User: The target is a DUF1858 domain-containing protein from a Syntrophomonadaceae bacterium.

Target sequence: MTIITPGMSLLQIVELSPQSEEVFHQYDAEAGCCILCNNLFDSLEEVAKIYSLDLNQILAKLKGLDHTMEG

Starting nanobody, numbered sequentially along the chain: QVQLVESGGGLVQAGGSLRLSCAASGSISDIHVAGWYRQAPGKERELVAAISRDGRTKYADSVKGRFTISRDNAKNTVYLQMNSLKPEDTAVYYCNFKTFERVGGRLRLYAYWGKGTPVTVSS

Computed backbone of the complex, before any changes:
């Protein structure tokens, strides 16, 4: 089962979905830092709060990587 | 070339203790996360414990209160103290180091794995 949820740590997410690394890097400019470098043990929802990111947008991008490349 | 070398595994009676060690044999950049995974026959590999460079820890629920992960940054070594061992802890234990490395001008998360050290807990 490869379901990504807001309670999962960034470490769990990148281990389940290695392509997720690039998704997090897309938000580094907005965060002003390397999100993965600083937050591997933080949950996705904590990271969204810390950096004021759109959690639902991030989840949508991550779930698109895990399910299918039908497009 | 970097190799991770685990030690401290073996056979132990239920209720006993083991201390696993893992060290890098070679140059490795700043270890961002070090961890221990295990795989029992017929099961998927699972995270047992992880420790960040700032000392935060994560544990699988099945080992909380019995296992302790620690690291010695000066030696690039990670340890797993396993107390109150049970037969269900029997598995091959794998050490894992994660670093950020520059590849093609980008920082990427890279993982190094040990070859594993068997642990058998007899009843």
């Amino acid at each position: 089962m490869t379901i990504i949820t807001p309670g999962m740590s960034l470490l769990q997410i990148v281990e389940l979905s290695p392509q997720s690394e690039e998704v997090f890097h897309q938000y580094d400019a907005e965060a002003g830092c390397c999100i993965l470098c600083n937050n591997l043990f933080d949950s996705l929802e904590e990271v969204a709060k810390i950096y004021s990111l759109d959690l639902n947008q991030i989840l949508a991008k991550l779930k698109g990587l895990d399910h299918t490349m039908e497009g | 070339q970097v190799q991770l070398v685990e030690s401290g595994g073996g056979l132990v009676q239920a209720g006993g203790s083991l201390r696993l060690s893992c060290a890098a044999s070679g140059s490795i950049s700043d270890i961002h996360v070090a961890g221990w995974y295990r795989q029992a026959p017929g099961k998927e590999r699972e995270l047992v414990a992880a420790i960040s460079r700032d000392g935060r820890t994560k544990y699988a629920d099945s080992v909380k209160g019995r296992f302790t992960i620690s690291r010695d940054n000066a030696k690039n070594t990670v340890y797993l103290q396993m107390n109150s061992l049970k037969p269900e802890d029997t598995a091959v234990y794998y050490c894992n180091f994660k670093t950020f490395e520059r590849v093609g001008g980008r920082l990427r998360l890279y993982a190094y794995w040990g070859k594993g050290t068997p642990v058998t807990v007899s009843s």

Reply: All the structures and binding effects discussed here are computed predictions, not measurements.

User: Summarise what H32M/K98R in the nanobody does to binding.

Reply: Predicted binding is reduced. In the starting design, H32 hydrogen-bonds to the backbone of target C37, while K98 lies against target L11 and forms a salt bridge with E15. The variant cannot be placed reliably, and either substitution could be responsible. The starting design remains the reference, the best so far.

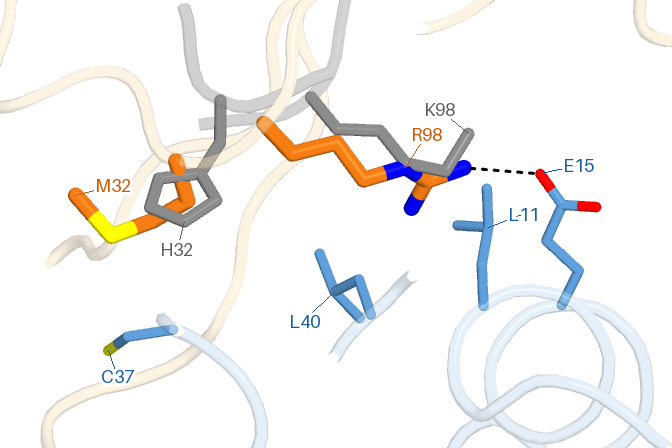
H32M and K98R near target L11, E15, C37 and L40, with old side chains gray, new ones orange and target residues blue. Only one of the repeated predictions is pictured each time, with dashes for its possible hydrogen bonds; the text goes by what most predictions agree on, which may be fewer bonds.

User: I need a binder at least as good as the reference. Does F100L clear that bar?

Reply: Yes, it is predicted to match the reference, which stays unchanged. In CDR3, F100 rests against target L36, C37 and L40; leucine keeps L36 and L40. Elsewhere, two hydrogen bonds and some packing disappear, perhaps offset by new contacts with target L11 and V14.

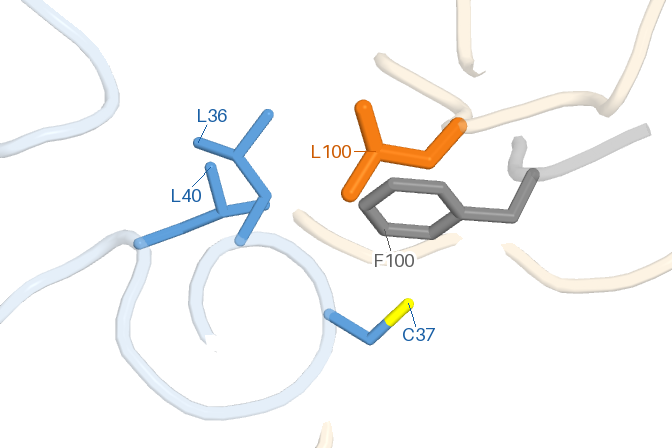
F100L beside target L36, C37 and L40.

User: Does V33Y/S52R/R108L push affinity up or down?

Reply: Sharply down, in the prediction. Binder V33 and S52 both sit against target F41, while R108 only grazes target E21. No dependable binding mode emerges. Crowding around F41 is plausible, but no single substitution can be blamed.

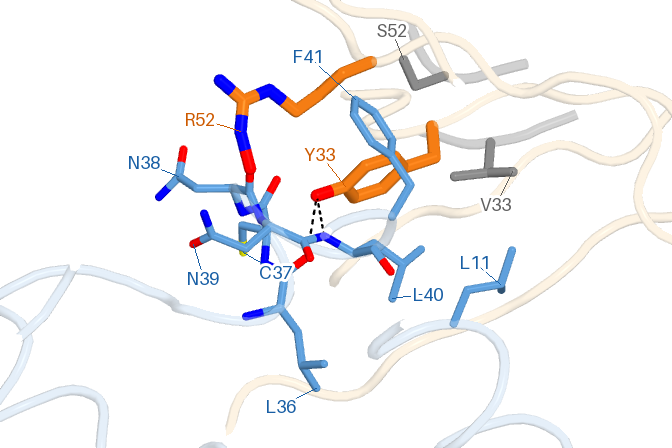
V33Y and S52R with target L11 and the stretch from L36 to F41.

User: What is the binding consequence of I51Q/R106T/R108K?

Reply: Modelled binding is essentially unaltered, so the reference stays. Binder positions 51 and 108 hardly reach the target before or after. T106 gives up the salt bridge to target E22, which suggests that this pairing is dispensable.

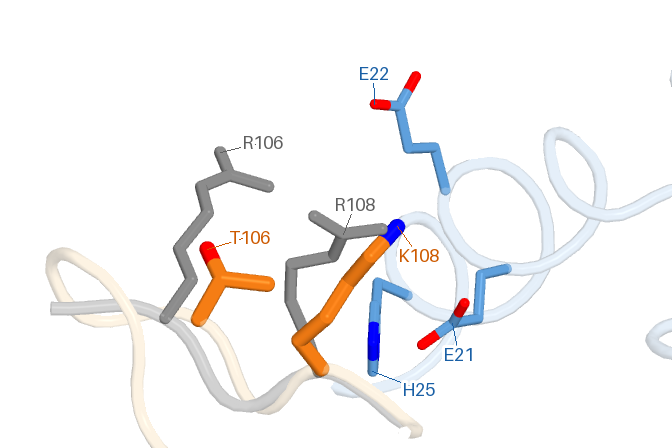
R106T and R108K near target E21, E22 and H25.

User: Is S52F at least as good as the reference?

Reply: No, it is predicted to fall far short. The small CDR2 serine fits against target F41, and with phenylalanine the complex becomes uncertain. A rigid ring probably cannot be accommodated there.

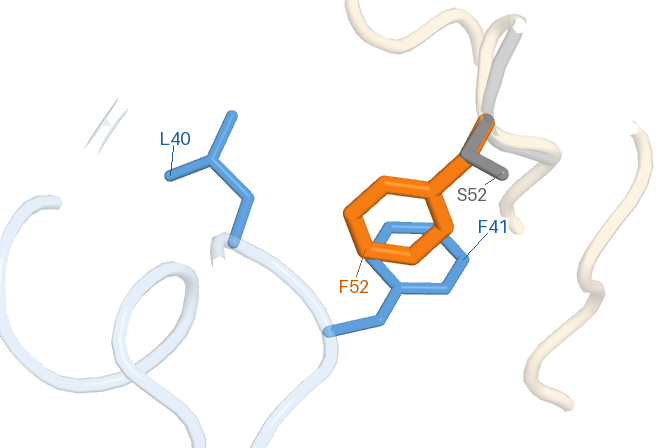
S52F laid onto the earlier design's pose, beside target L40 and F41.

User: Which way does F100L/R106L move affinity?

Reply: Predicted affinity goes down. The pair alters the contact with target L36, C37 and L40 and removes the charge facing target E22, leaving no trustworthy pose. Since F100L alone is tolerated, R106L or the combination is the likely cause, though the contacts do not show why.

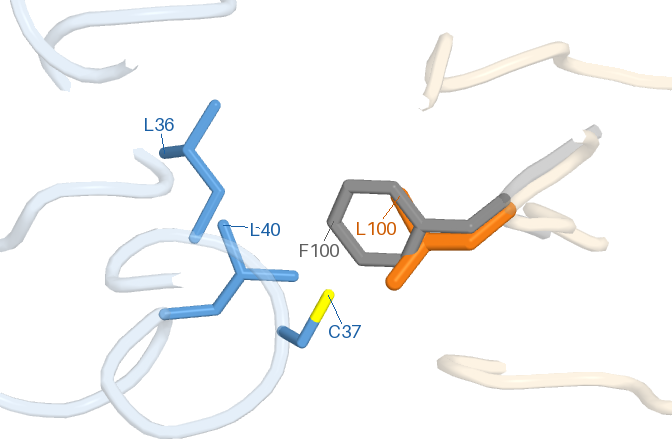
F100L in the double variant, with target L36, C37 and L40.

User: Sum up the effect of L107M.

Reply: Predicted binding is enhanced, and this variant becomes the reference. This CDR3 position keeps its backbone hydrogen bond to target H25, and methionine adds packing against target C34 and C37. Its longer, flexible side chain seems to reach a nonpolar, sulfur-rich patch that leucine misses.

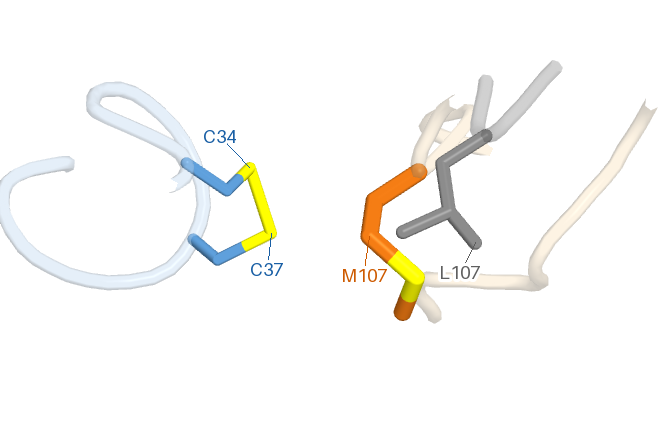
L107M beside target C34 and C37.

User: Does T57S/K58N/L109N measure up to that reference?

Reply: No, its expected binding is much weaker. In the reference, K58 lies against target F41 and hydrogen-bonds to its backbone, L109 meets target V14, and T57 is peripheral. Short, polar asparagines may sacrifice packing at both sites, but the variant's placement is too uncertain to tell.

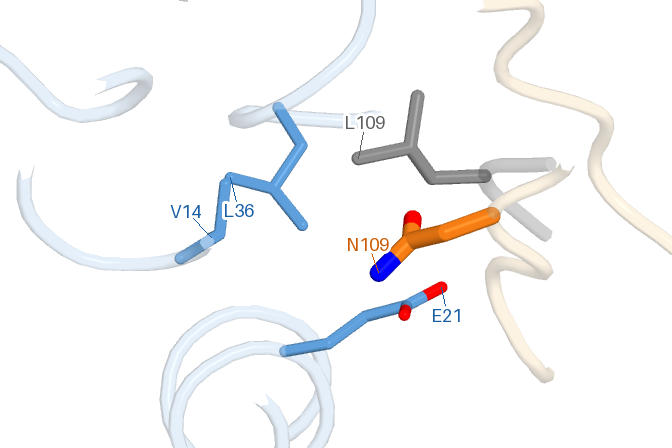
L109N laid onto the earlier design's pose, with target V14, E21 and L36.

User: In your view, does A50Q raise or lower affinity?

Reply: It lowers computed affinity. Both side chains touch target F41, but the binder's framework residue Y37 loses its packing against target E15. The larger glutamine may nudge the neighbouring surfaces apart.

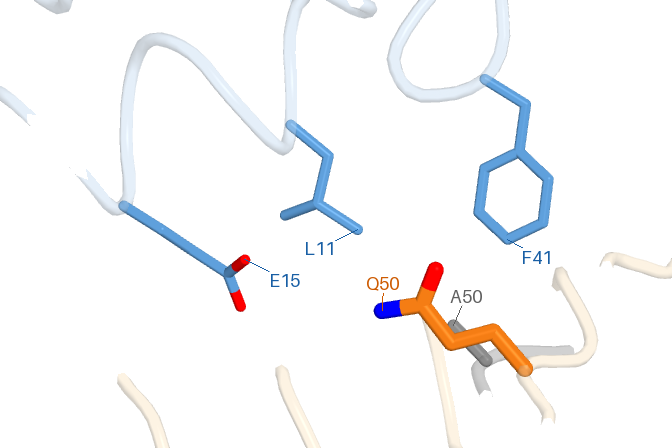
A50Q with target L11, E15 and F41.

User: How does K58M/R108K affect binding?

Reply: Modelled binding improves, and both substitutions join L107M in the reference. M58 still leans on target F41, without lysine's hydrogen bond to the backbone, while K108 only skims target E21. An uncharged chain may suit the aromatic ring better, although the two substitutions are not tested separately.

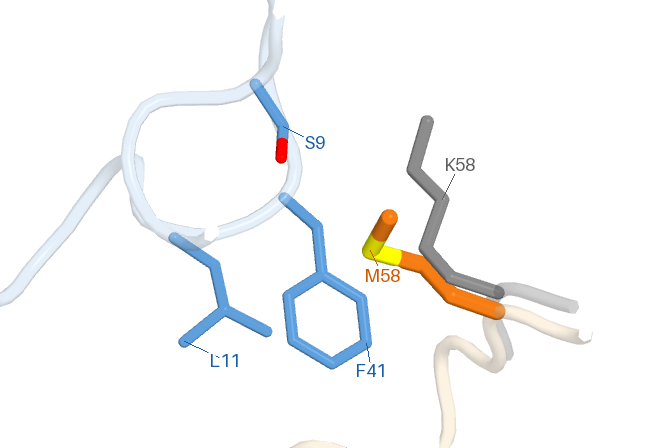
K58M near target S9, L11 and F41.

User: Does T57K clear the bar?

Reply: Yes, it ties in the prediction, but is not carried forward. Threonine and lysine alike scarcely reach target F41, so the added charge appears to have little to act on.

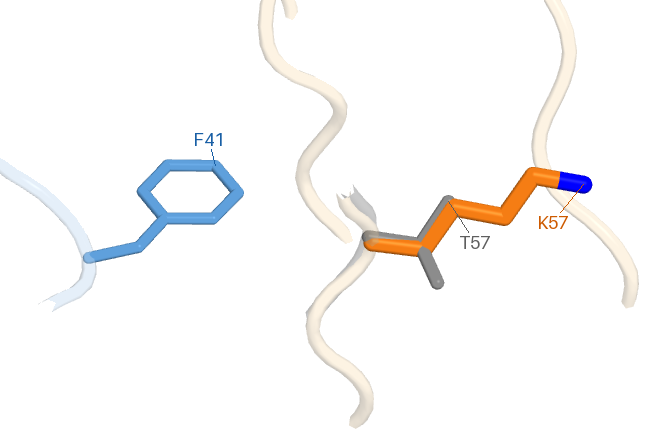
T57K near target F41.

User: Is affinity higher or lower with V33I/A50L/S52N?

Reply: It is predicted to be lower. All three positions still touch target F41, and I33 also reaches target L40, but binder Y37 no longer rests on target E15. A50Q shows the same loss, hinting that bulk at position 50 is unwelcome.

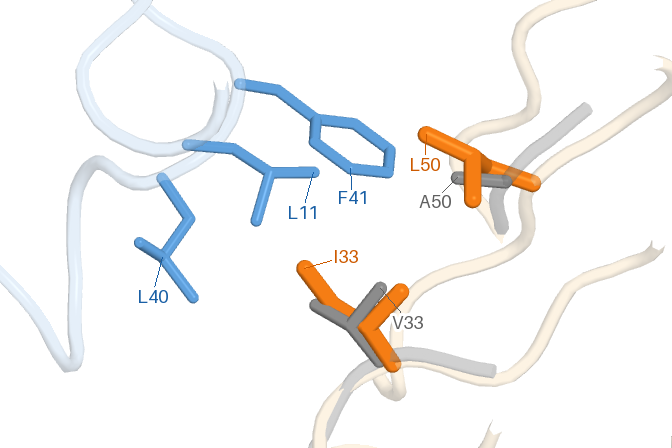
V33I and A50L with target L11, L40 and F41.

User: Summarise the consequence of V33I/M58F/M107Y.

Reply: Predicted binding is greatly reduced. Y107 preserves methionine's contacts and I33 adds target L40. However, F58 makes only glancing contact with target F41, and binder R56 loses a hydrogen bond to that residue's backbone. A disturbed fit around F41 may explain the drop, without singling out one substitution.

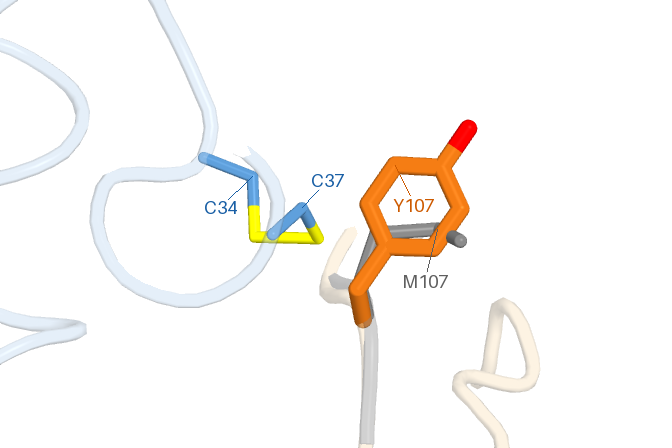
M107Y beside target C34 and C37.

User: Can R106Y/L109Y at least equal the reference?

Reply: No, it is modelled as far weaker. Y106 stays against target H25 but cannot form the salt bridge to target E22. Y109 keeps its backbone hydrogen bond to target E21 and now presses against that residue. Farther away, binder R56 loses its hydrogen bond to target F41, and K98 its packing on target E15, suggesting a wider shift of the interface.

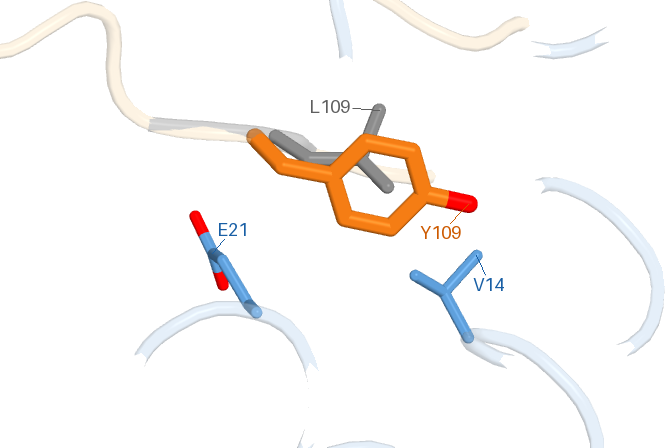
L109Y with target V14 and E21.

User: Would you expect V33T/S52R/R106Y to push affinity up or down?

Reply: Up, by the prediction, and all three enter the reference. T33 touches target L40 as well as F41, and R52 keeps its F41 contact while hydrogen-bonding to the backbone of target N38. Y106 lies against target H25. These apparently outweigh losing the E22 salt bridge and the packing of binder H32 and F100 on target C37 and L40, respectively. S52R and R106Y both appear in much poorer variants too, so the accompanying substitutions seem to matter.

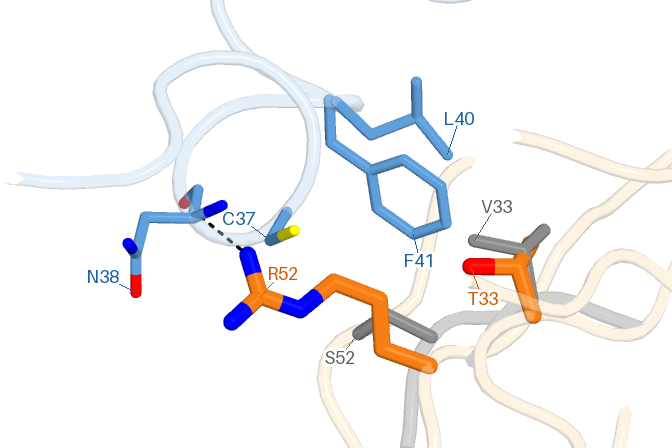
V33T and S52R with target C37, N38, L40 and F41.

User: What does A34M/M58L/K108R do to binding?

Reply: Computed binding is about the same, and the reference stands. Binder position 34 has no lasting target contact, and leucine covers target F41 as methionine does. Contact with target L40 passes from binder T33 to H32. K108 bridges to target E21 in the current reference, and arginine loses that at no evident net cost.

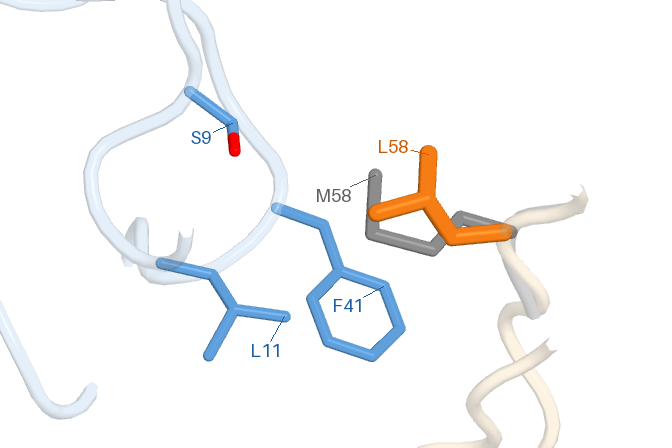
M58L near target S9, L11 and F41.

User: Does T57Y meet the reference's standard?

Reply: Yes, it is predicted to match the reference without replacing it. Even a large ring only brushes target F41, consistent with position 57 lying at the edge of the interface.

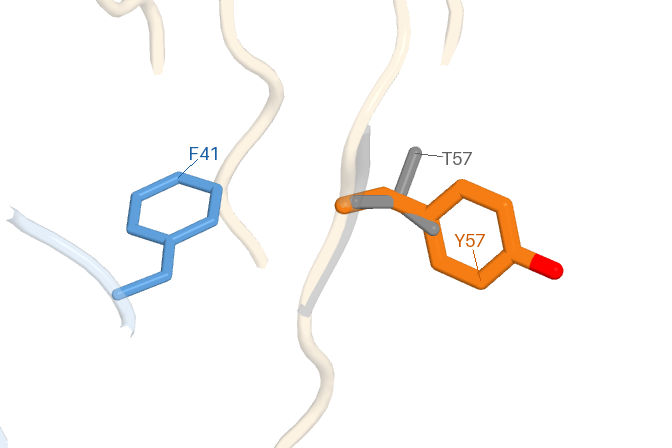
T57Y near target F41.

User: In which direction does F100D take affinity?

Reply: Steeply down, according to the prediction. F100 covers target L36 and C37, and with aspartate no convincing complex forms. Because leucine is tolerated in the starting design, the likely problem is putting a short, charged group against a hydrophobic patch.

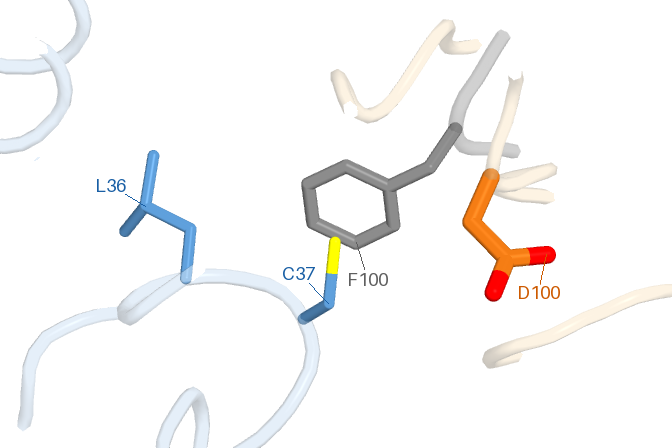
F100D beside target L36 and C37.

User: Give me the binding consequence of T33V/R56G/F100Y.

Reply: Expected binding is much reduced. V33 keeps threonine's contacts, Y100 adds hydrogen bonds to the backbones of target L36 and C37, and binder H32 regains packing on C37. But G56 loses the salt bridge to target D42 and most contact with F41. Binder R52 also loses its bond to target N38, and M107 its packing on target C34. The losses seem to dominate, though the individual effects are unresolved.

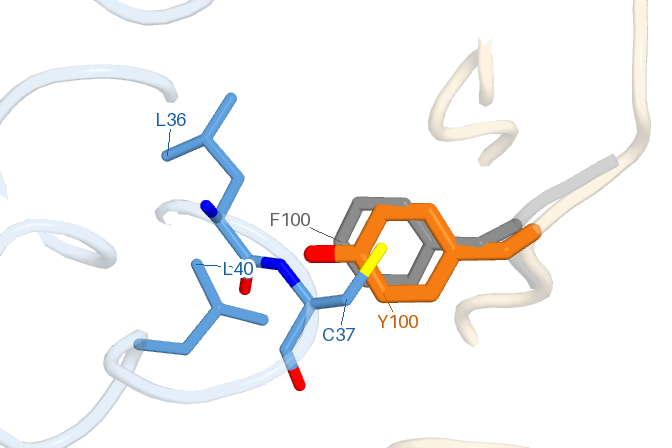
F100Y with target L36, C37 and L40.

User: Which design is best overall?

Reply: The one carrying V33T/S52R/K58M/R106Y/L107M/R108K. It is predicted to bind far better than the starting design, with a confidently modelled interface.

Final sequence: QVQLVESGGGLVQAGGSLRLSCAASGSISDIHTAGWYRQAPGKERELVAAIRRDGRTMYADSVKGRFTISRDNAKNTVYLQMNSLKPEDTAVYYCNFKTFERVGGYMKLYAYWGKGTPVTVSS

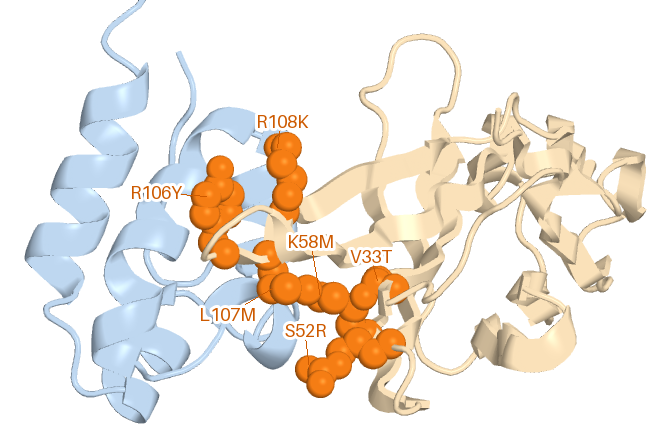
The whole final complex, with the target pale blue, the binder pale orange and side chains that differ from the start as orange spheres.

User: What does this target want from a binder?

Reply: The predictions favor a close fit around target F41, supplied by binder T33, A50, R52, R56 and M58. That means small residues at 33 and 50, a nonaromatic hydrophobic chain at 58, and arginines at 52 and 56 reaching the target's N38 backbone and D42.

In CDR3, they favor hydrophobic side chains: F100 on target L36 and C37, M107 on target C34 and C37, and L109 on target V14. Polar contacts complete the site, with binder Y37 and K98 holding target E15, H32 bonding to the target's C37 backbone, and the binder backbone at 107 and 109 meeting target H25 and E21. Binder position 57 is permissive, and salt bridges from 106 and 108 appear optional.

The predictions argue against aspartate at 100, phenylalanine at 52 and extra bulk at 50. Aromatic rings at 33, 58 or 109 and glycine at 56 also look best avoided, though that evidence comes only from combined substitutions.